Sequence changes in a nanobody against a UPF0342 protein

The nanobody covered a largely helical surface of the UPF0342 protein HMPREF9707_00361 from Falseniella ignava, where hydrophobic side chains lay among acidic and polar ones. Structures and outcomes were computed rather than measured, with each swap judged by how a structure prediction model rated the interface.

Target sequence: MSDTNIYDTANQLEREIRESSQYNALKEAFERIQANETSKKLFEEFSELNVKLQSQQVSGQEMEEADLEKIQALTEQVGLDELISDLILKEQQMSYLINDLNRVITQPLSDLYHK

Starting nanobody: QVQLQESGGGLVQAGGSLRLSCAASERLSNLYAVGWFRQGPGKEREFAAAISLSGGSTYYADSVKGRFTISRDNDKNTVYLQMNSLKPDDTAVYYCAAAERGLFFTDLFRLKYSYWGQGTQVTVSS

Predicted starting complex, target first:
Amino acid sequence: MSDTNIYDTANQLEREIRESSQYNALKEAFERIQANETSKKLFEEFSELNVKLQSQQVSGQEMEEADLEKIQALTEQVGLDELISDLILKEQQMSYLINDLNRVITQPLSDLYHK
Amino acid sequence: QVQLQESGGGLVQAGGSLRLSCAASERLSNLYAVGWFRQGPGKEREFAAAISLSGGSTYYADSVKGRFTISRDNDKNTVYLQMNSLKPDDTAVYYCAAAERGLFFTDLFRLKYSYWGQGTQVTVSS
């Protein structure tokens, strides 16, 4: 019985993902955000405030009213930003690819349990 | 899978200082955030401090603000909690915890501390 090196195959898949149109479109969308100071700052502020609020939620710590108002405003601004909206669209396409690959990878488990 | 190991706990007199270390089995750049949590005798686990590993911002519970400082050393895959002006009420088991970086920007809505260390005891005598 020959052994297949599953991790060599996984490394090859990683390289092919880097060459995919989905990955490269996502990479370009991210780079456009990083190159635009308005979008970059919005992206960063939204991300950092979410870390703060989520950390407080885990401990049951009360959130400041000003922060709750700010996250609502940032969420609206994120939704209106053309570069961030494009990133989200590209993330959806990348997510479809990842989901398809995951179905292939997990098919043996699905077969075993027959649900 | 991320393994976390705390160290640096011990017994210290009130007013003293300790530095806790949290060594990660993986590059800190693969993590979204690292936090320190603590559980005192007969109490619920509570948040103490966190650092965002993408932007470097730090966050503190009101009870420790001004006395504790969270920091990181990416080369050592280690996050630190410098604890100064310690009080008996700071006595607790201190846990570090990590949230994985999600694949997507939209994963920020699902941030969760999924990996936890075993804890290190800090005892502050009066």

Residues were numbered sequentially along each chain, not by an antibody scheme. Every swap was made in the binder, and each candidate was compared with the parent sequence, the best design up to that point.

The first candidate carried L31I in CDR1, where Leu31 had no consistent contact with the target. It scored below the parent sequence and gave no reliable pose. Contacts did not explain this, although a side chain branched near the backbone may have altered the loop.

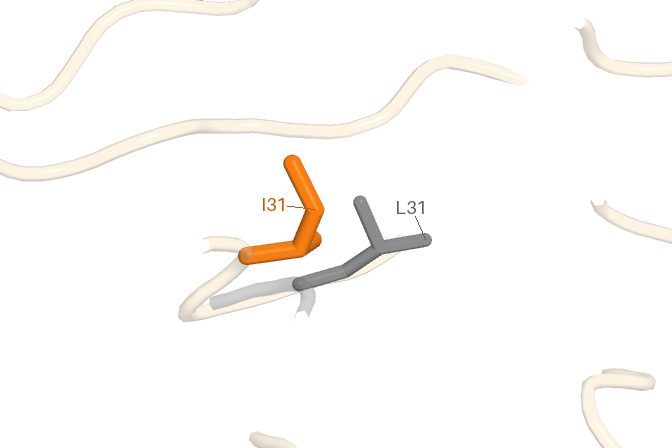
L31I is shown with no target residue near enough to draw; close-ups color the old side chain gray, the new one orange and target residues blue. Dashes in these pictures mark polar contacts in a single prediction; the text follows the consensus of the predictions, so the two can differ.

F104L and L108W were tested together in CDR3. Phe104 had rested on target Glu91, Met94 and Ser95, and Leu108 on target Phe46 and Ser47. The pair was predicted to be deleterious, and the complex could not be modelled with confidence. Lost aromatic surface at 104 or crowding at 108 could have been responsible.

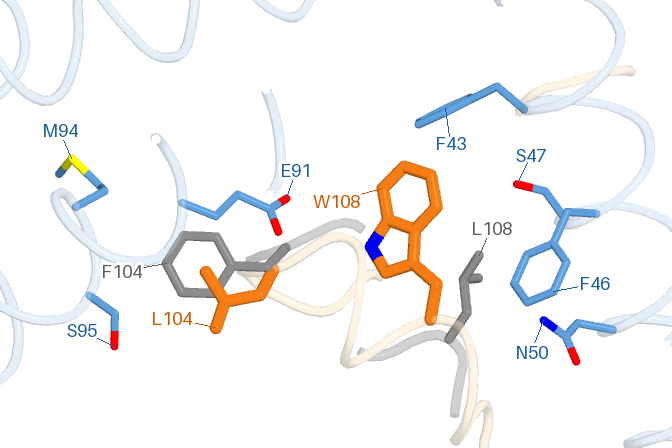
F104L and L108W are shown near target Phe46, Ser47, Glu91, Met94 and Ser95.

F104K alone replaced the ring lying against target Glu91, Met94 and Ser95. This candidate was expected to be a weaker binder and had no dependable pose. A positive charge near Glu91 apparently could not substitute for the ring's broad nonpolar face.

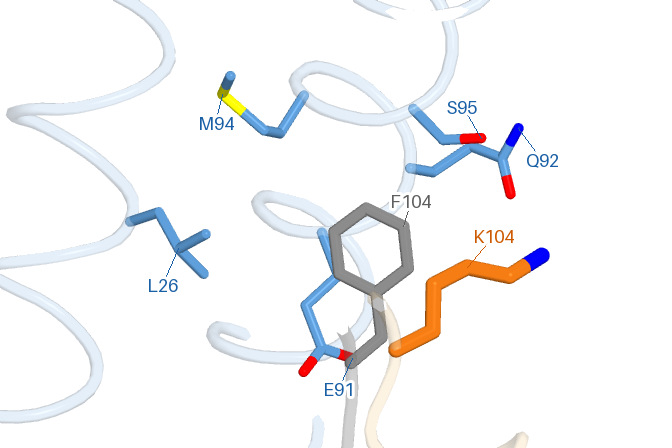
F104K is shown with target Glu91, Met94 and Ser95.

L111F changed a CDR3 leucine that touched target Gln54. The candidate was predicted to bind more tightly and became the parent sequence. Phe111 kept that contact and also reached target Val51, while framework Phe47 gained a backbone hydrogen bond to target Ser59. The larger ring probably covered the helix more fully.

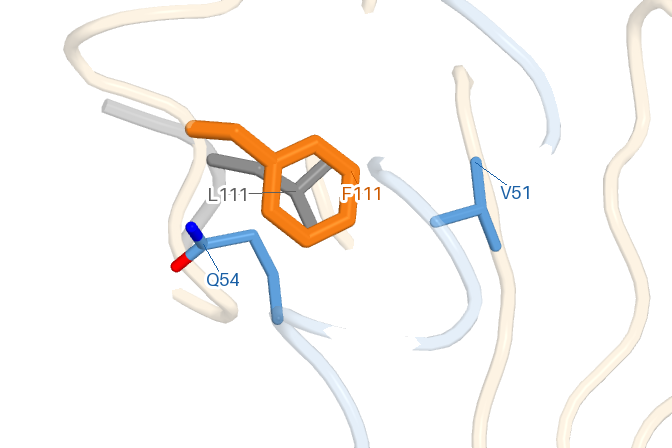
L111F is shown beside target Val51 and Gln54.

In CDR1, Y32R replaced a tyrosine that lay against target Val51 and hydrogen-bonded to the backbone of target Ser47. The swap was predicted to be beneficial and was carried forward. Arg32 only grazed Val51, and in CDR2 Ser57 gained a backbone hydrogen bond to target Glu48 while Ser54 lost its bond to that residue. These contacts offered no clear reason for the gain.

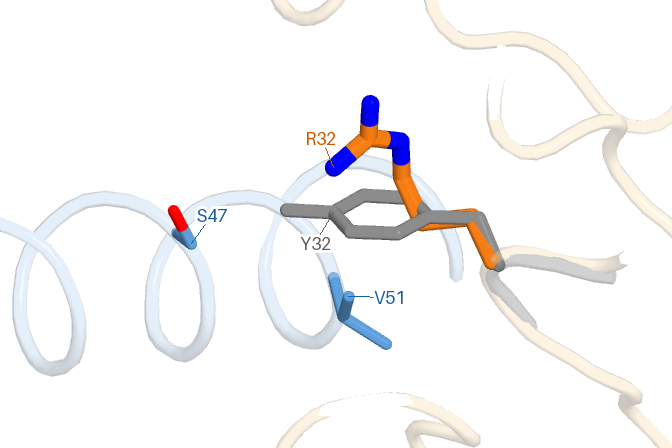
Y32R is shown with target Ser47 and Val51.

G55H and G56R altered adjacent CDR2 glycines. Gly55 had formed a backbone hydrogen bond to target Glu48, which Gly56 scarcely touched. Together they were predicted to be neutral and were not kept. His55 lay against target Glu44 and Glu48, Arg56 found no lasting partner, and the backbone bonds from positions 55 and 57 disappeared. Gains and losses may have cancelled.

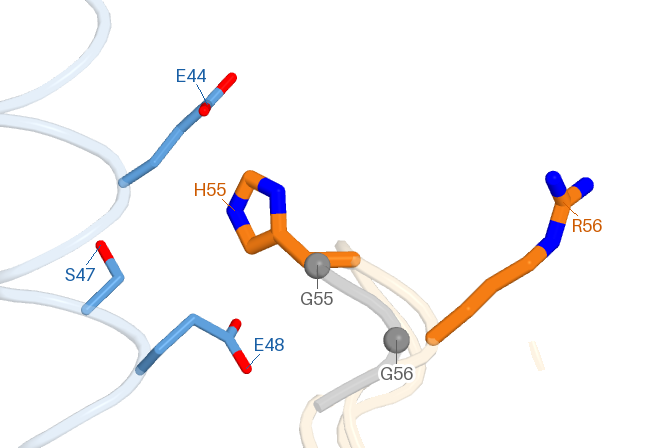
G55H and G56R are shown near target Glu44, Ser47 and Glu48.

The next candidate combined S57N in CDR2 with F105L in CDR3. Ser57 had hydrogen-bonded to target Glu48. Phe105 had sat among target Phe43, Phe46, Val78, Ile84, Leu87 and Ile88, with a backbone bond to Glu91. The candidate was expected to be a stronger binder, and both swaps entered the parent sequence.

Asn57 lost the backbone bond to Glu48 but kept another hydrogen bond and packed against it. Leu105 met target Phe30, Phe43 and Leu87 and retained the Glu91 bond. Binder Tyr59 added a hydrogen bond to Glu48, while binder Thr106 and Leu108 gained packing on Glu91 and Phe43, respectively. Leucine may have let the loop settle better into this hydrophobic pocket, but neither swap was tested alone.

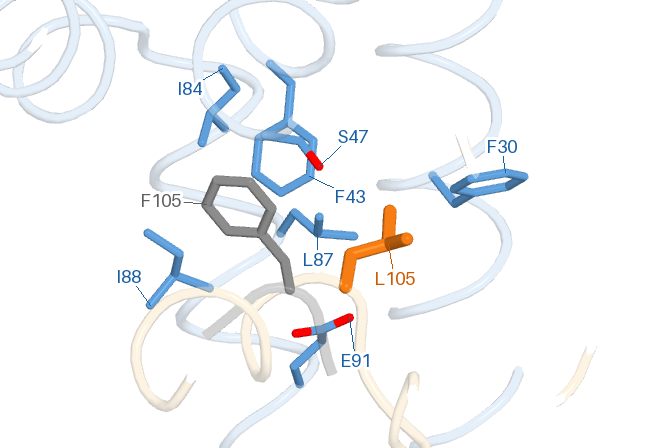
F105L is shown among target Phe30, Phe43, Leu87 and Glu91.

Y113W enlarged a CDR3 tyrosine that hydrogen-bonded to target Ser55 and packed against Ser55 and Val58. The candidate scored far below the parent sequence. Tryptophan preserved those contacts, but binder Phe47 lost target Gln56 and binder Ser52 lost target Val51. The bulkier ring may have displaced neighboring parts of the interface.

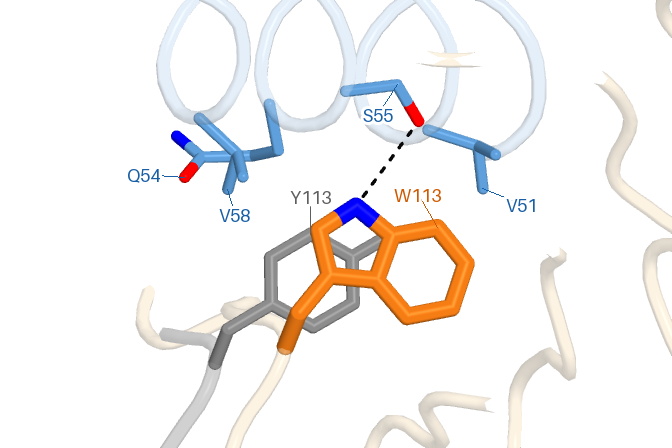
Y113W is shown beside target Ser55 and Val58.

L105T put threonine in place of the leucine contacting target Phe30, Phe43 and Leu87. Binding was predicted to be weaker. Thr105 added a hydrogen bond to target Glu91 but kept only Phe43 of those three partners, and binder Thr106 lost its hold on target Ile88 and its bonds to Glu91. A short polar side chain seemed poorly suited to the pocket.

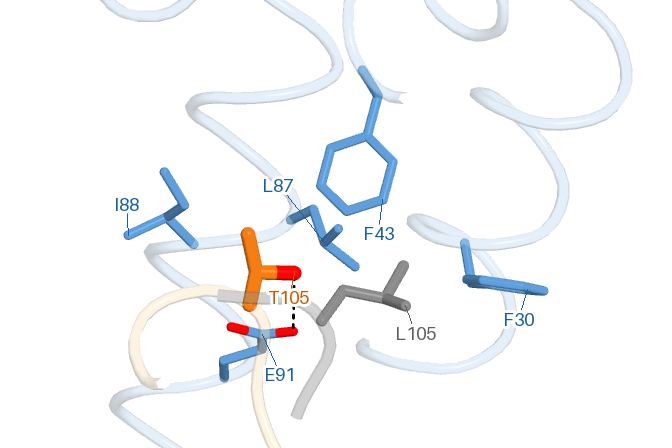
L105T is shown with target Phe30, Phe43, Leu87 and Glu91.

Y59N replaced a CDR2 tyrosine that hydrogen-bonded to the side chain and backbone of target Glu48 and packed against Glu48, Val51 and Lys52. The swap was predicted to be strongly deleterious. Asn59 touched only Lys52, and framework Phe37 and Phe47 lost target Ser55 and Gln56, respectively. Asparagine was probably too short to span the same stretch of helix.

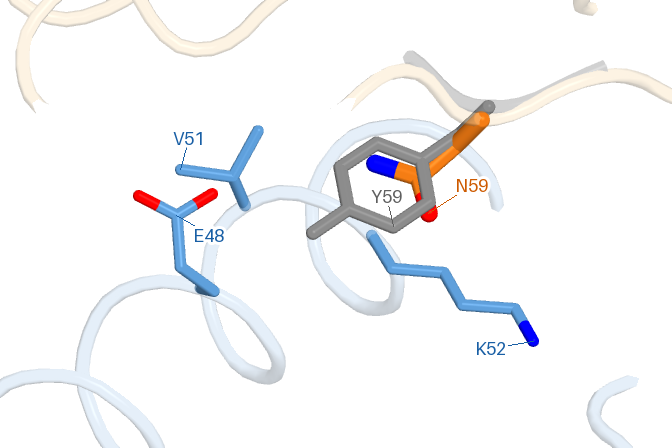
Y59N is shown with target Glu48, Val51 and Lys52.

L105V returned to the leucine held by target Phe30, Phe43 and Leu87. This candidate was expected to be a weaker binder. Val105 touched Phe43, Leu87 and Glu91 but missed Phe30, and binder Thr106 and Leu108 also lost contacts. Since valine is nonpolar but shaped like threonine, length or branching probably mattered here as well as hydrophobicity.

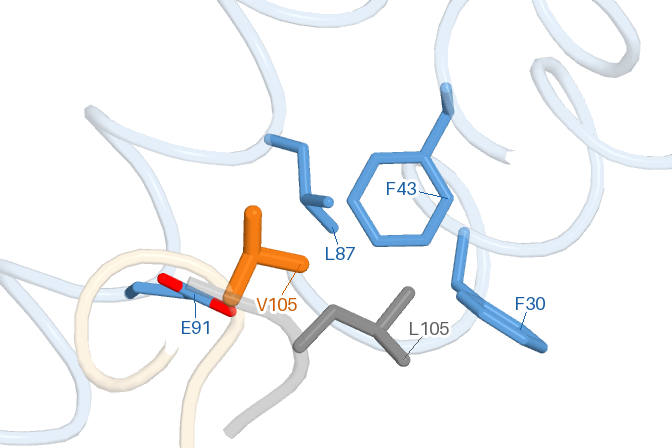
L105V is shown with target Phe30, Phe43, Leu87 and Glu91.

Y113L exchanged the tyrosine on target Ser55 and Val58 for an aliphatic residue. The candidate was predicted to bind much more weakly, and no trustworthy pose emerged. Leucine lacks both the ring and the hydroxyl. Together with the tryptophan result, this suggested a need for tyrosine's particular size and polarity.

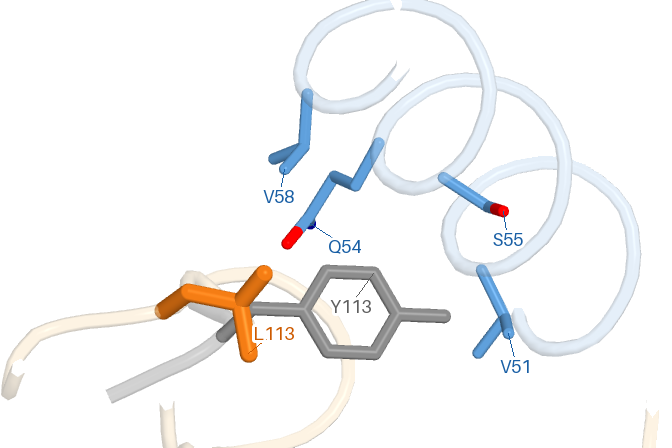
Y113L is shown near target Ser55 and Val58.

In CDR2, S52H replaced a serine that hydrogen-bonded to target Glu48 and touched Val51. It scored below the parent sequence. His52 packed against target Ser47, Glu48 and Val51 and bonded to Ser47 instead of Glu48, while binder Phe109 reached target Val78. The added contacts apparently did not make up for the lost Glu48 bond.

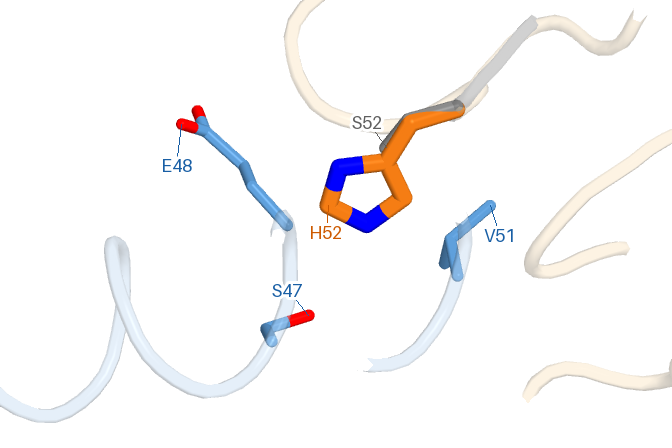
S52H is shown with target Ser47, Glu48 and Val51.

L105M offered an unbranched alternative to the leucine against target Phe30, Phe43 and Leu87. It was predicted to be neutral, and leucine was retained. Met105 reproduced those contacts and the backbone bond to target Glu91, consistent with a pocket that needed a nonpolar side chain long enough to reach Phe30.

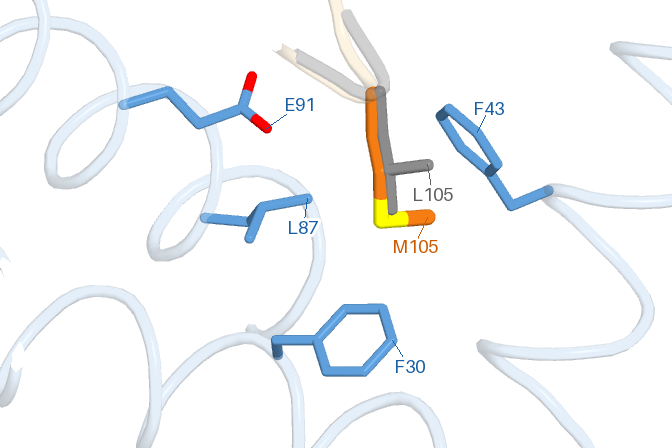
L105M is shown among target Phe30, Phe43, Leu87 and Glu91.

G55K placed lysine where the glycine backbone had bonded to target Glu48. The candidate scored level with the parent sequence and was not adopted. Lys55 formed a salt bridge with target Glu44 and packed on Glu48, and binder Ser54 regained its Glu48 bond. The loss of the backbone bond at 55 may have offset these gains, and exposed salt bridges often contribute little.

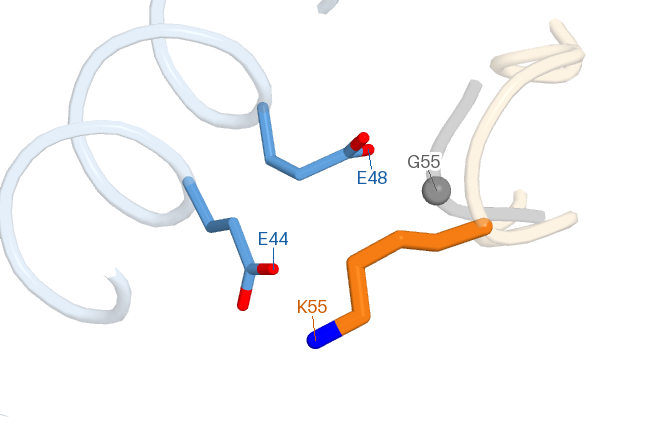
G55K is shown beside target Glu44 and Glu48.

S52Q lengthened the serine that bonded to target Glu48 and touched Val51. The candidate was expected to be a much weaker binder. Gln52 packed against both without the hydrogen bond, binder Tyr59 lost a bond to Glu48, and binder Phe47 lost target Gln56. As with histidine, a larger side chain seemed unable to reproduce serine's close fit to Glu48.

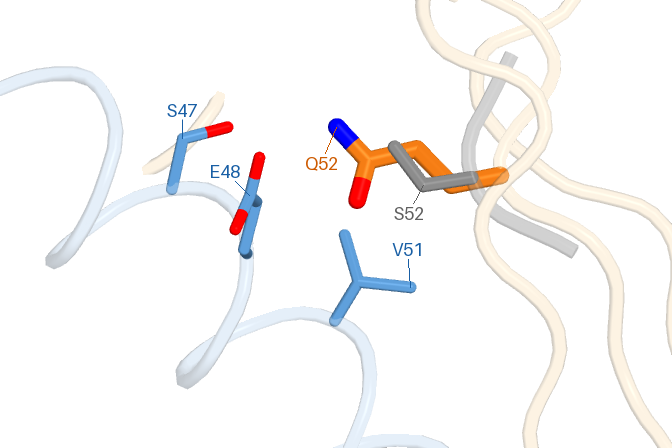
S52Q is shown with target Ser47, Glu48 and Val51.

F109I and F111H changed CDR3 phenylalanines that had rested on target Phe46 and on target Val51 and Gln54, respectively. The pair was predicted to be strongly deleterious. Ile109 kept Phe46 and added a backbone bond to Gln54, but His111 left Val51 and only brushed Gln54. Binder Arg32 gained bonds to target Ser47, whereas binder Phe47, Thr106 and Leu108 lost packing. Reduced nonpolar coverage was a plausible cause, though the swaps could not be separated.

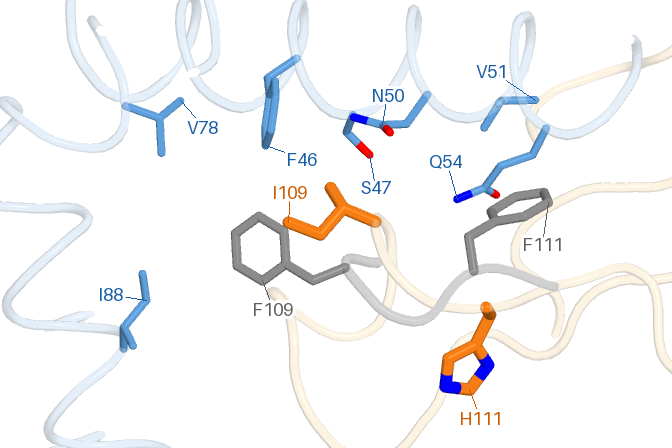
F109I and F111H are shown near target Phe46, Val51 and Gln54.

The best design overall carried Y32R, S57N, F105L and L111F. It scored far above the starting nanobody, and its interface was modelled with confidence.

Final nanobody: QVQLQESGGGLVQAGGSLRLSCAASERLSNLRAVGWFRQGPGKEREFAAAISLSGGNTYYADSVKGRFTISRDNDKNTVYLQMNSLKPDDTAVYYCAAAERGLFLTDLFRFKYSYWGQGTQVTVSS

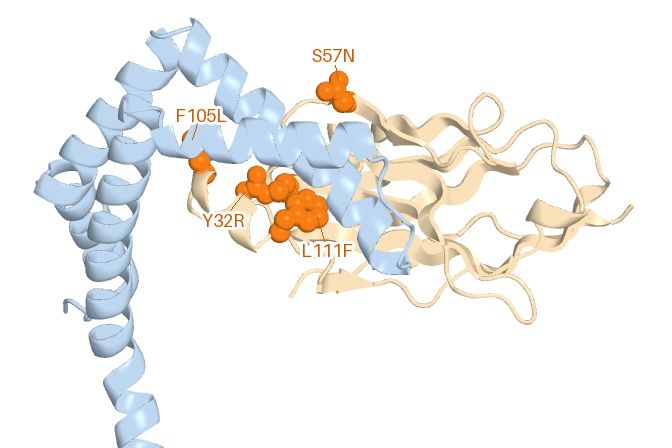
The final complex is shown with the target pale blue, the binder pale orange and the side chains that differ from the start as orange spheres.

The predictions favored a CDR3 that supplied well-fitted nonpolar side chains: leucine or methionine at 105 for the target pocket of Phe30, Phe43 and Leu87, and phenylalanine at 104 over target Met94 and at 111 over target Val51 and Gln54. Binder Leu108 and Phe109 covered target Phe46, and framework Phe37, Phe47 and Trp116 covered the stretch from target Ser55 to Ser59. Tyrosine was preferred at 59 and 113, where it combined packing with hydrogen bonds to target Glu48 and Ser55, respectively. Glu48 also drew bonds from binder Ser52, Asn57 and the Gly55 backbone, and arginine was preferred to tyrosine at 32.

The predictions disfavored larger residues at 52, short branched ones at 105, asparagine at 59, lysine at 104, isoleucine at 31, and either tryptophan or leucine at 113. Positive charge added near target Glu44 brought no predicted benefit.